Engineer: The target is a capsid cement protein from Eubacterium, possibly just one domain of it, with this sequence: MAKIGISINQSPVVVGVSAADIADGRMKGVKFDTSGKIVICSTAGEAAAGILIVQGDKDVKAGEEVTVQIKDIGYAKAGAAIKAGDLVAVDADGTFKTAAASQFIVGMAVTEAKAAGSVFQIQLIKGGYVPGASA

The starting binder is a nanobody: QVQLVESGGGLVQAGGSLRLSCTASGYTSGALINAWYRQAPGKERELVAAIFENGNIVYADSVKGRFTISRDNTKNTVSLQMDSLKPEDTAVYYCNALIPTELPGAYGRFWGQGTQVTVSS

How does it sit on the target?

Analyst: All the structures and binding effects here are computed, not measured. Numbering is sequential along each chain and follows no antibody scheme.

In CDR1, L32 rests against target K126 and I33 against target M108. In CDR2, F52 covers target M108 and Q123, V58 meets target V110, and N54 and N56 hydrogen-bond to target D72 and Q123 respectively. In CDR3, G105 and Y107 pair their backbones with that of target Y129, while L98 and R109 lean on target L87. From the framework, Y37 and L47 contact the target's A84–G85 stretch, and E44 forms a salt bridge with target K83.

Engineer: The first round is L32Y, at the CDR1 leucine against target K126. In deciding what to keep, should we expect it to bind worse than the starting design?

Analyst: Yes, it is predicted to bind far worse. The variant cannot be placed reliably on the target, so there are no contacts to explain why. The starting design remains the incumbent, our best so far.

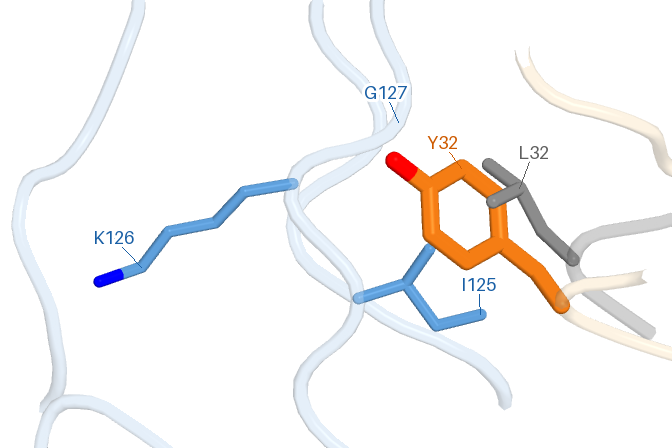
L32Y is shown with the old side chain in gray, the new one in orange, and target I125, K126 and G127 in blue. Dashes in these pictures mark polar contacts in a single prediction; some don't hold up in repeat predictions, and the text doesn't count them.

Engineer: In CDR3, G108 only grazes target P131. Does G108D make this a better binder?

Analyst: No, a far worse one in the prediction, with no dependable pose. Aspartate may lack room, or the loop may need glycine's flexibility. G108 stays.

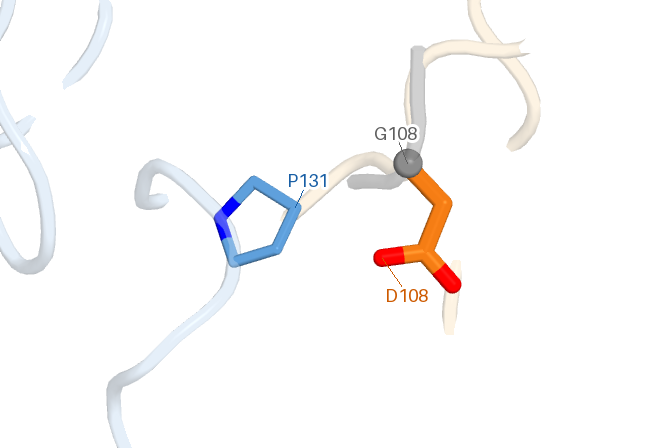
G108D is laid onto the earlier design's pose, beside target P131.

Engineer: R109 in CDR3 hydrogen-bonds to the backbone of target G85 and lies against target L87. After R109Y, does the nanobody bind more or less avidly?

Analyst: Far less avidly, the prediction suggests, and its placement becomes uncertain. A rigid ring probably cannot reproduce the way arginine lays a long stem on a leucine while reaching a backbone carbonyl. R109 is kept.

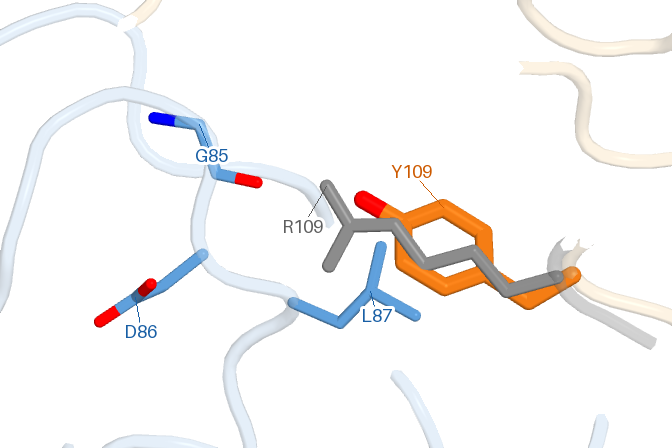
R109Y is laid onto the earlier design's pose, with target G85, D86 and L87.

Engineer: Y107 in CDR3 lies over target G127 and G128, its backbone bonded to target Y129. Is binding gained or reduced with Y107R?

Analyst: Predicted binding is greatly reduced, so the change is dropped. No trustworthy pose emerges, but a positive charge may be unwelcome on this largely nonpolar patch near target K126.

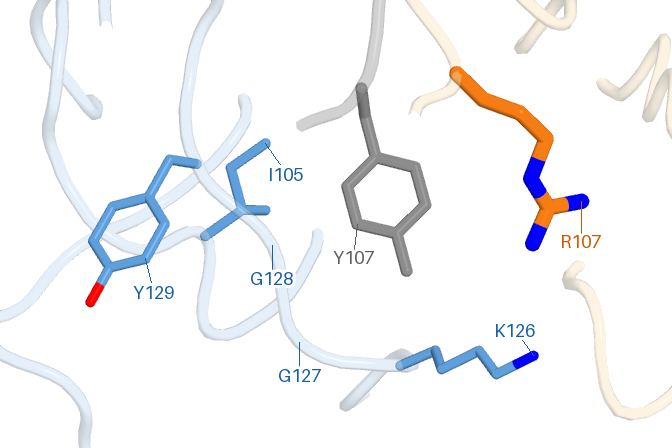
Y107R is laid onto the earlier design's pose, with target I105, K126, G127, G128 and Y129.

Engineer: Y107M replaces the same tyrosine over the target's two glycines. Should this variant bind worse than the incumbent?

Analyst: No, it is predicted to bind better, and it becomes the incumbent. M107 keeps the glycine contacts and the backbone bond and also reaches target I105, while binder L32 picks up target I125. A flexible, nonpolar chain seems to fit this patch better than the ring.

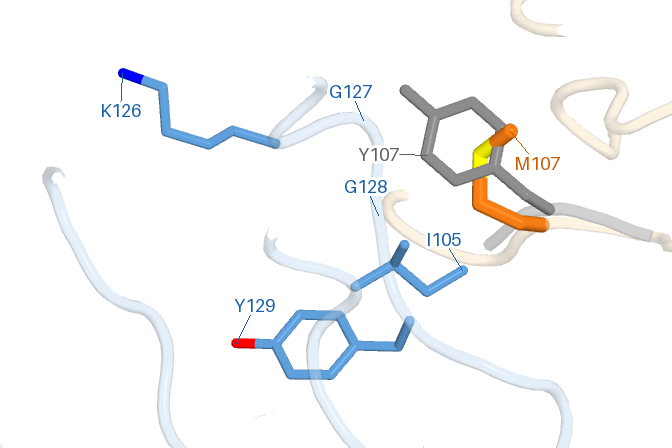
Y107M is shown with target I105, K126, G127, G128 and Y129.

Engineer: F52 in CDR2 now touches target M108, V110, Q123 and I125. Does F52I make a better binder?

Analyst: No, a much worse one is predicted, and no clear binding arrangement appears. Isoleucine is hydrophobic too, but probably cannot span the surface that the broad ring covers. F52 stays.

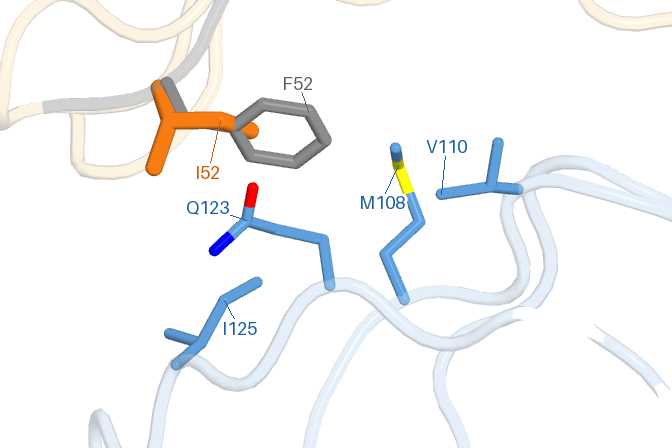
F52I is shown with target M108, V110, Q123 and I125.

Engineer: In the incumbent, N54 of CDR2 only brushes target D72 and Q123. After N54D, is binding more or less avid?

Analyst: More avid, by the prediction, so N54D is carried forward with M107. D54 hydrogen-bonds to target Q123, and binder N56 gains a bond to target D72, though binder L32 loses target I125. D54 also sits near the negative charge of target D72, which would ordinarily repel it. The added hydrogen bonds may outweigh that cost.

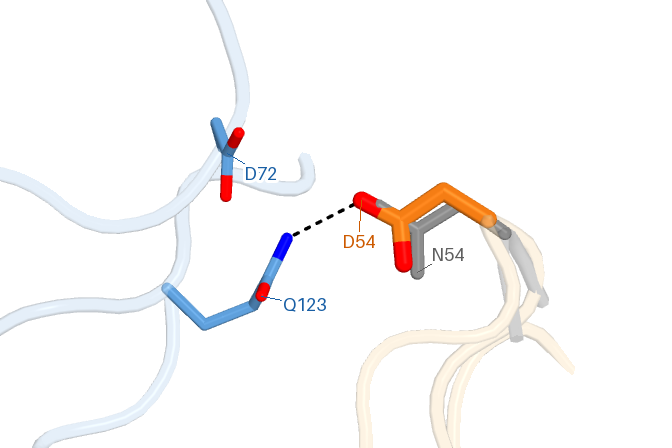
N54D is shown with target D72 and Q123.

Engineer: Binder M107 now contacts target I105 and G128 and keeps its backbone bond to target Y129. Is binding gained or reduced with M107V?

Analyst: Gained, as computed, so the incumbent now carries V107 and D54. Valine retains target G128 and the backbone bond, and trades target I105 for V130. Its branched side chain favors an extended backbone, which may steady the pairing with the target.

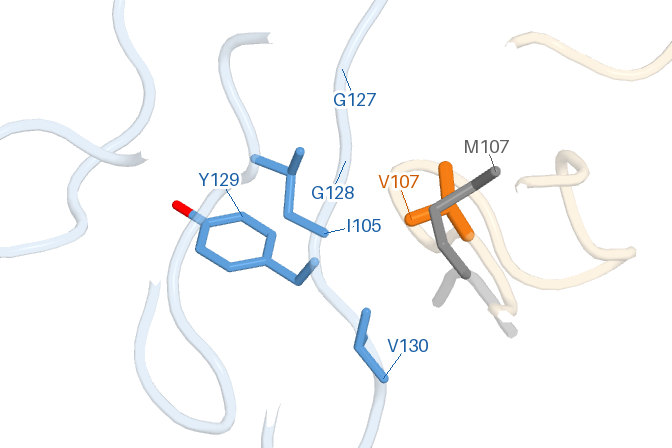
M107V is shown with target I105, G127, G128, Y129 and V130.

Engineer: N56 in CDR2 hydrogen-bonds to target D72 and Q123 and also rests against the latter. Should N56S bind worse than the incumbent?

Analyst: Yes, it is predicted to be worse, and N56 stays. Serine bonds only to target Q123, and binder D54 loses its own bond there. Binder A50 gains contact with target M108 and binder E53 a salt bridge with target K126, but these apparently do not make up for the broken network.

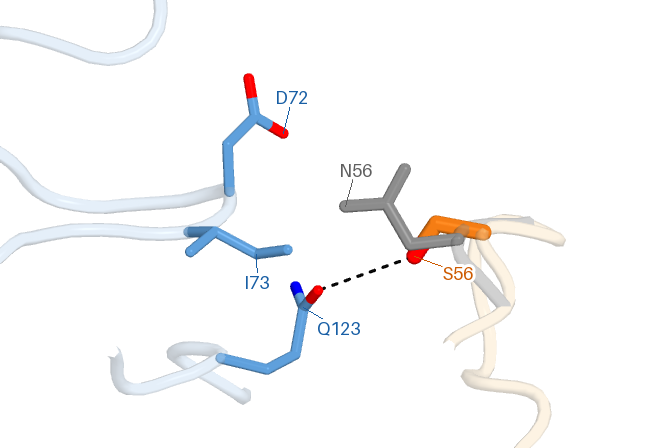
N56S is shown with target D72, I73 and Q123.

Engineer: This round applies L32Y to the current incumbent, where the leucine touches target I125 and K126. Does it make a better binder?

Analyst: No, predicted binding is about the same, so L32 stays. Tyrosine touches the same two target residues. The change that is so costly in the starting design is tolerated here, which suggests that its effect depends on the rest of the binder.

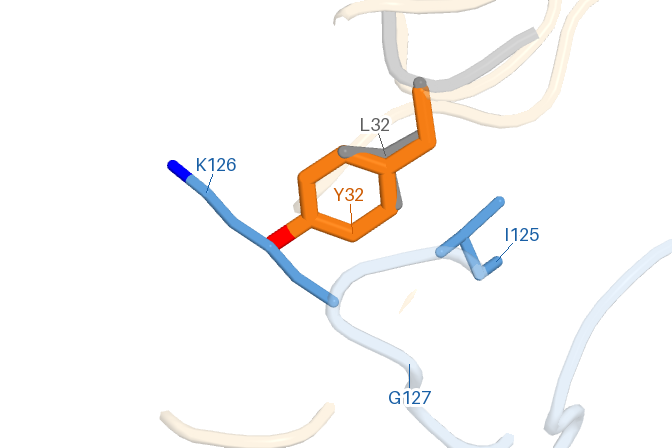
L32Y is shown with target I125, K126 and G127.

Engineer: Binder D54 bonds to target Q123 and sits close to the like-charged target D72. After D54S, does the nanobody bind more or less avidly?

Analyst: Less avidly, it seems from the prediction, so D54 is retained. Serine hardly reaches target Q123. Losing the hydrogen bond appears to cost more than relieving the repulsion gains.

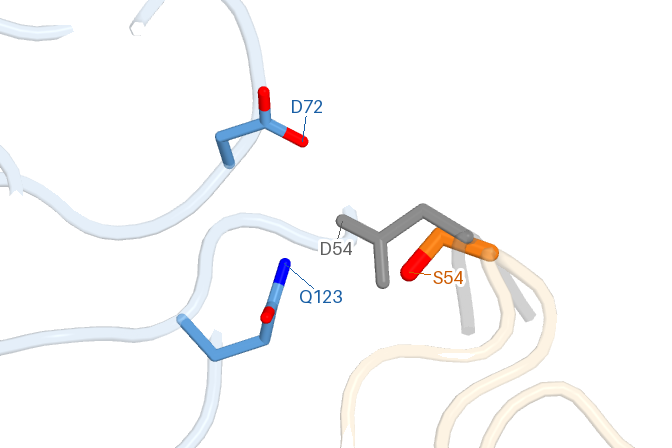
D54S is shown with target D72 and Q123.

Engineer: G105 in CDR3 makes a backbone-to-backbone hydrogen bond with target Y129. Is binding gained or reduced with G105F?

Analyst: Neither; computed binding is essentially unchanged, and the incumbent stands. Phenylalanine keeps the bond and adds no contact. The side chain probably matters little because the main chain does the work.

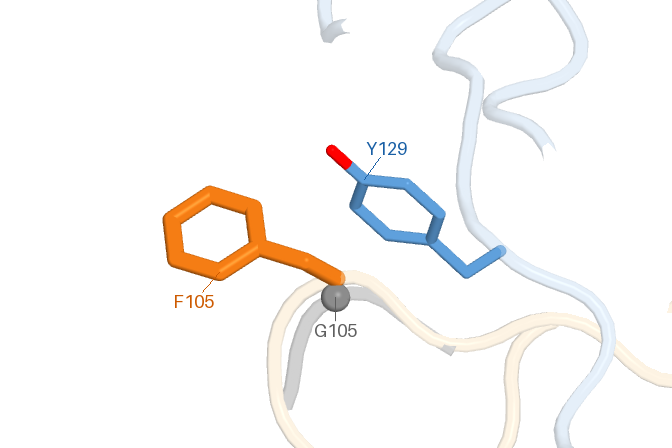
G105F is shown with target Y129.

Engineer: N56T replaces the binder asparagine that bridges target D72 and Q123. Should we expect worse binding than the incumbent's?

Analyst: Yes, the prediction is worse, and N56 stays. Threonine only skims target I73 and Q123, and binder D54 again loses its hydrogen bond. Together with the serine result, this suggests that a short hydroxyl side chain cannot replace an amide that reaches both partners.

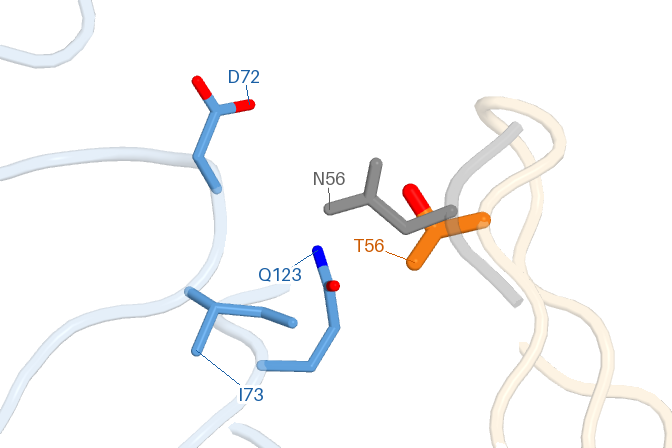
N56T is shown with target D72, I73 and Q123.

Engineer: L98 in CDR3 now sits against target I105. Does L98F make this a better binder?

Analyst: No, a worse one as modelled, so L98 is kept. Phenylalanine touches both target L87 and I105, so the contacts alone do not explain the loss. The larger ring may fit awkwardly between them.

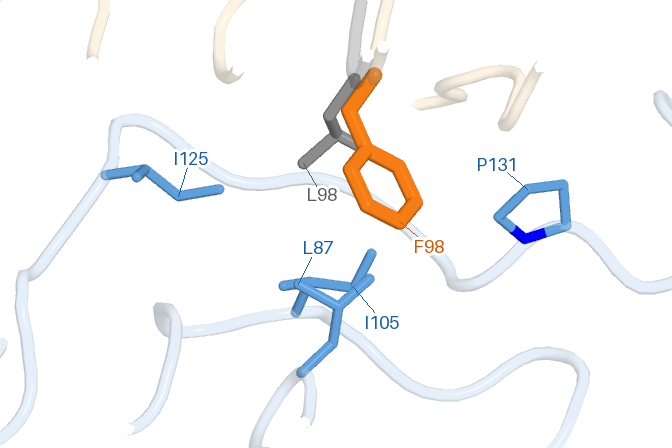
L98F is shown with target L87, I105, I125 and P131.

Engineer: G105L changes the binder glycine whose backbone pairs with target Y129. Is binding then more or less avid?

Analyst: Apparently neither; predicted binding looks unchanged, and G105 stays. Leucine preserves the bond and adds contact with target Y129, to no evident benefit. That again points to the backbone as what counts here.

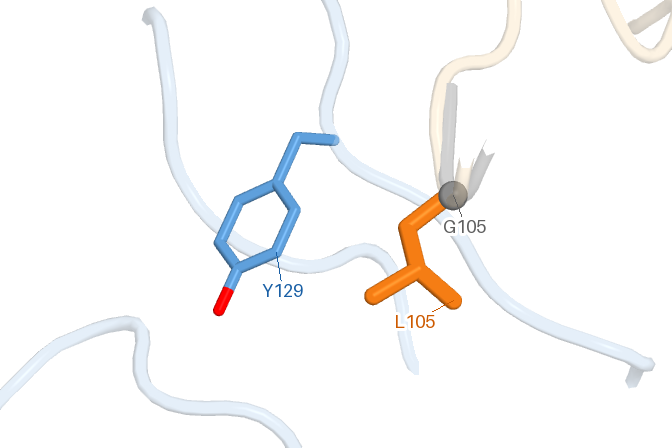
G105L is shown with target Y129.

Engineer: A50 in CDR2 makes only glancing contact with target M108. Is binding gained or reduced with A50S?

Analyst: Sharply reduced in the prediction, so A50 stays. Serine's contact with target M108 is just as slight, while binder L98 gains target L87 and binder R109 bonds to the backbone of target G85. None of that accounts for the drop. One possibility is the cost of burying a hydroxyl beside a hydrophobic patch with no partner.

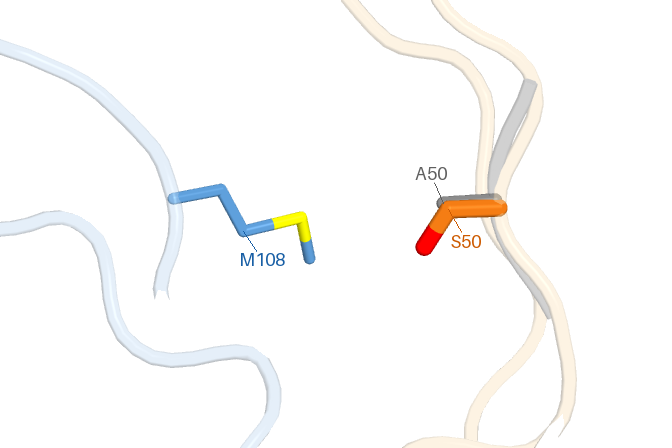
A50S is shown with target M108.

Engineer: L103 in CDR3 scarcely meets target P131. Should L103R bind worse than the incumbent?

Analyst: No, it is expected to bind about the same, and the incumbent stands. Arginine only brushes target Y129. The position probably lies at the rim of the interface, where a charge can stay in water.

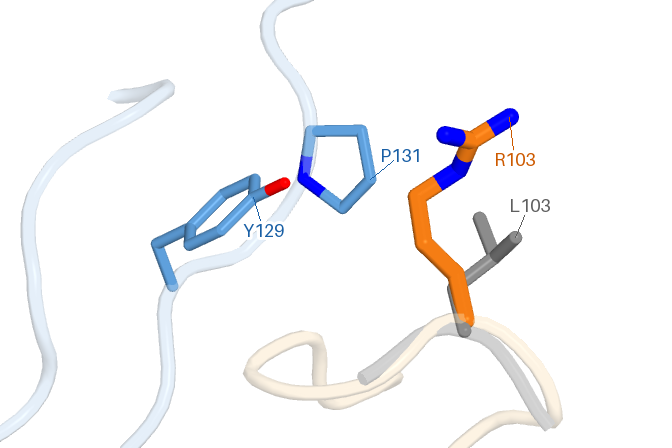
L103R is shown with target Y129 and P131.

Engineer: Which design comes out best overall?

Analyst: The N54D/Y107V variant, with valine reached by way of methionine. It is predicted to bind far better than the starting design, and its interface is modelled with confidence. Its sequence is: QVQLVESGGGLVQAGGSLRLSCTASGYTSGALINAWYRQAPGKERELVAAIFEDGNIVYADSVKGRFTISRDNTKNTVSLQMDSLKPEDTAVYYCNALIPTELPGAVGRFWGQGTQVTVSS

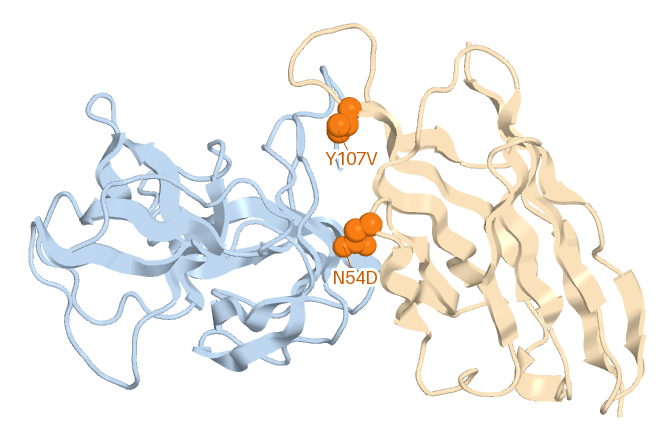
The whole final complex shows the target in pale blue, the binder in pale orange, and the N54D/Y107V side chains as orange spheres.

Engineer: What does this target want from a binder?

Analyst: The predictions favor nonpolar cover for the surface around target M108, V110 and I125, supplied by binder L32, I33, L47, F52 and V58. Binder position 52 does far better with its aromatic ring than with isoleucine, and nearby position 50 with alanine than with serine, despite how little it touches.

At target D72 and Q123, they favor the hydrogen-bond network of binder D54 and N56, even with two acids close together. Serine at either position, or threonine at 56, weakens predicted binding.

Along target G128 to P131, they favor a CDR3 that pairs its backbone with target Y129 through binder positions 105 and 107. Position 107 does best with compact, nonpolar valine and worst with arginine. Position 105 accepts bulky side chains and 103 accepts arginine, but neither gains from them.

Around target L87 and I105, they favor binder R109 and L98. The framework contacts of Y37 and E44 with target G85 and K83 are present in both the starting and final designs, though no round tests them. On these predictions, the things to avoid in the binder are aromatic replacements at 98 and 109, arginine at 107, aspartate at 108, loss of the ring at 52, and short hydroxyl side chains at 50, 54 and 56.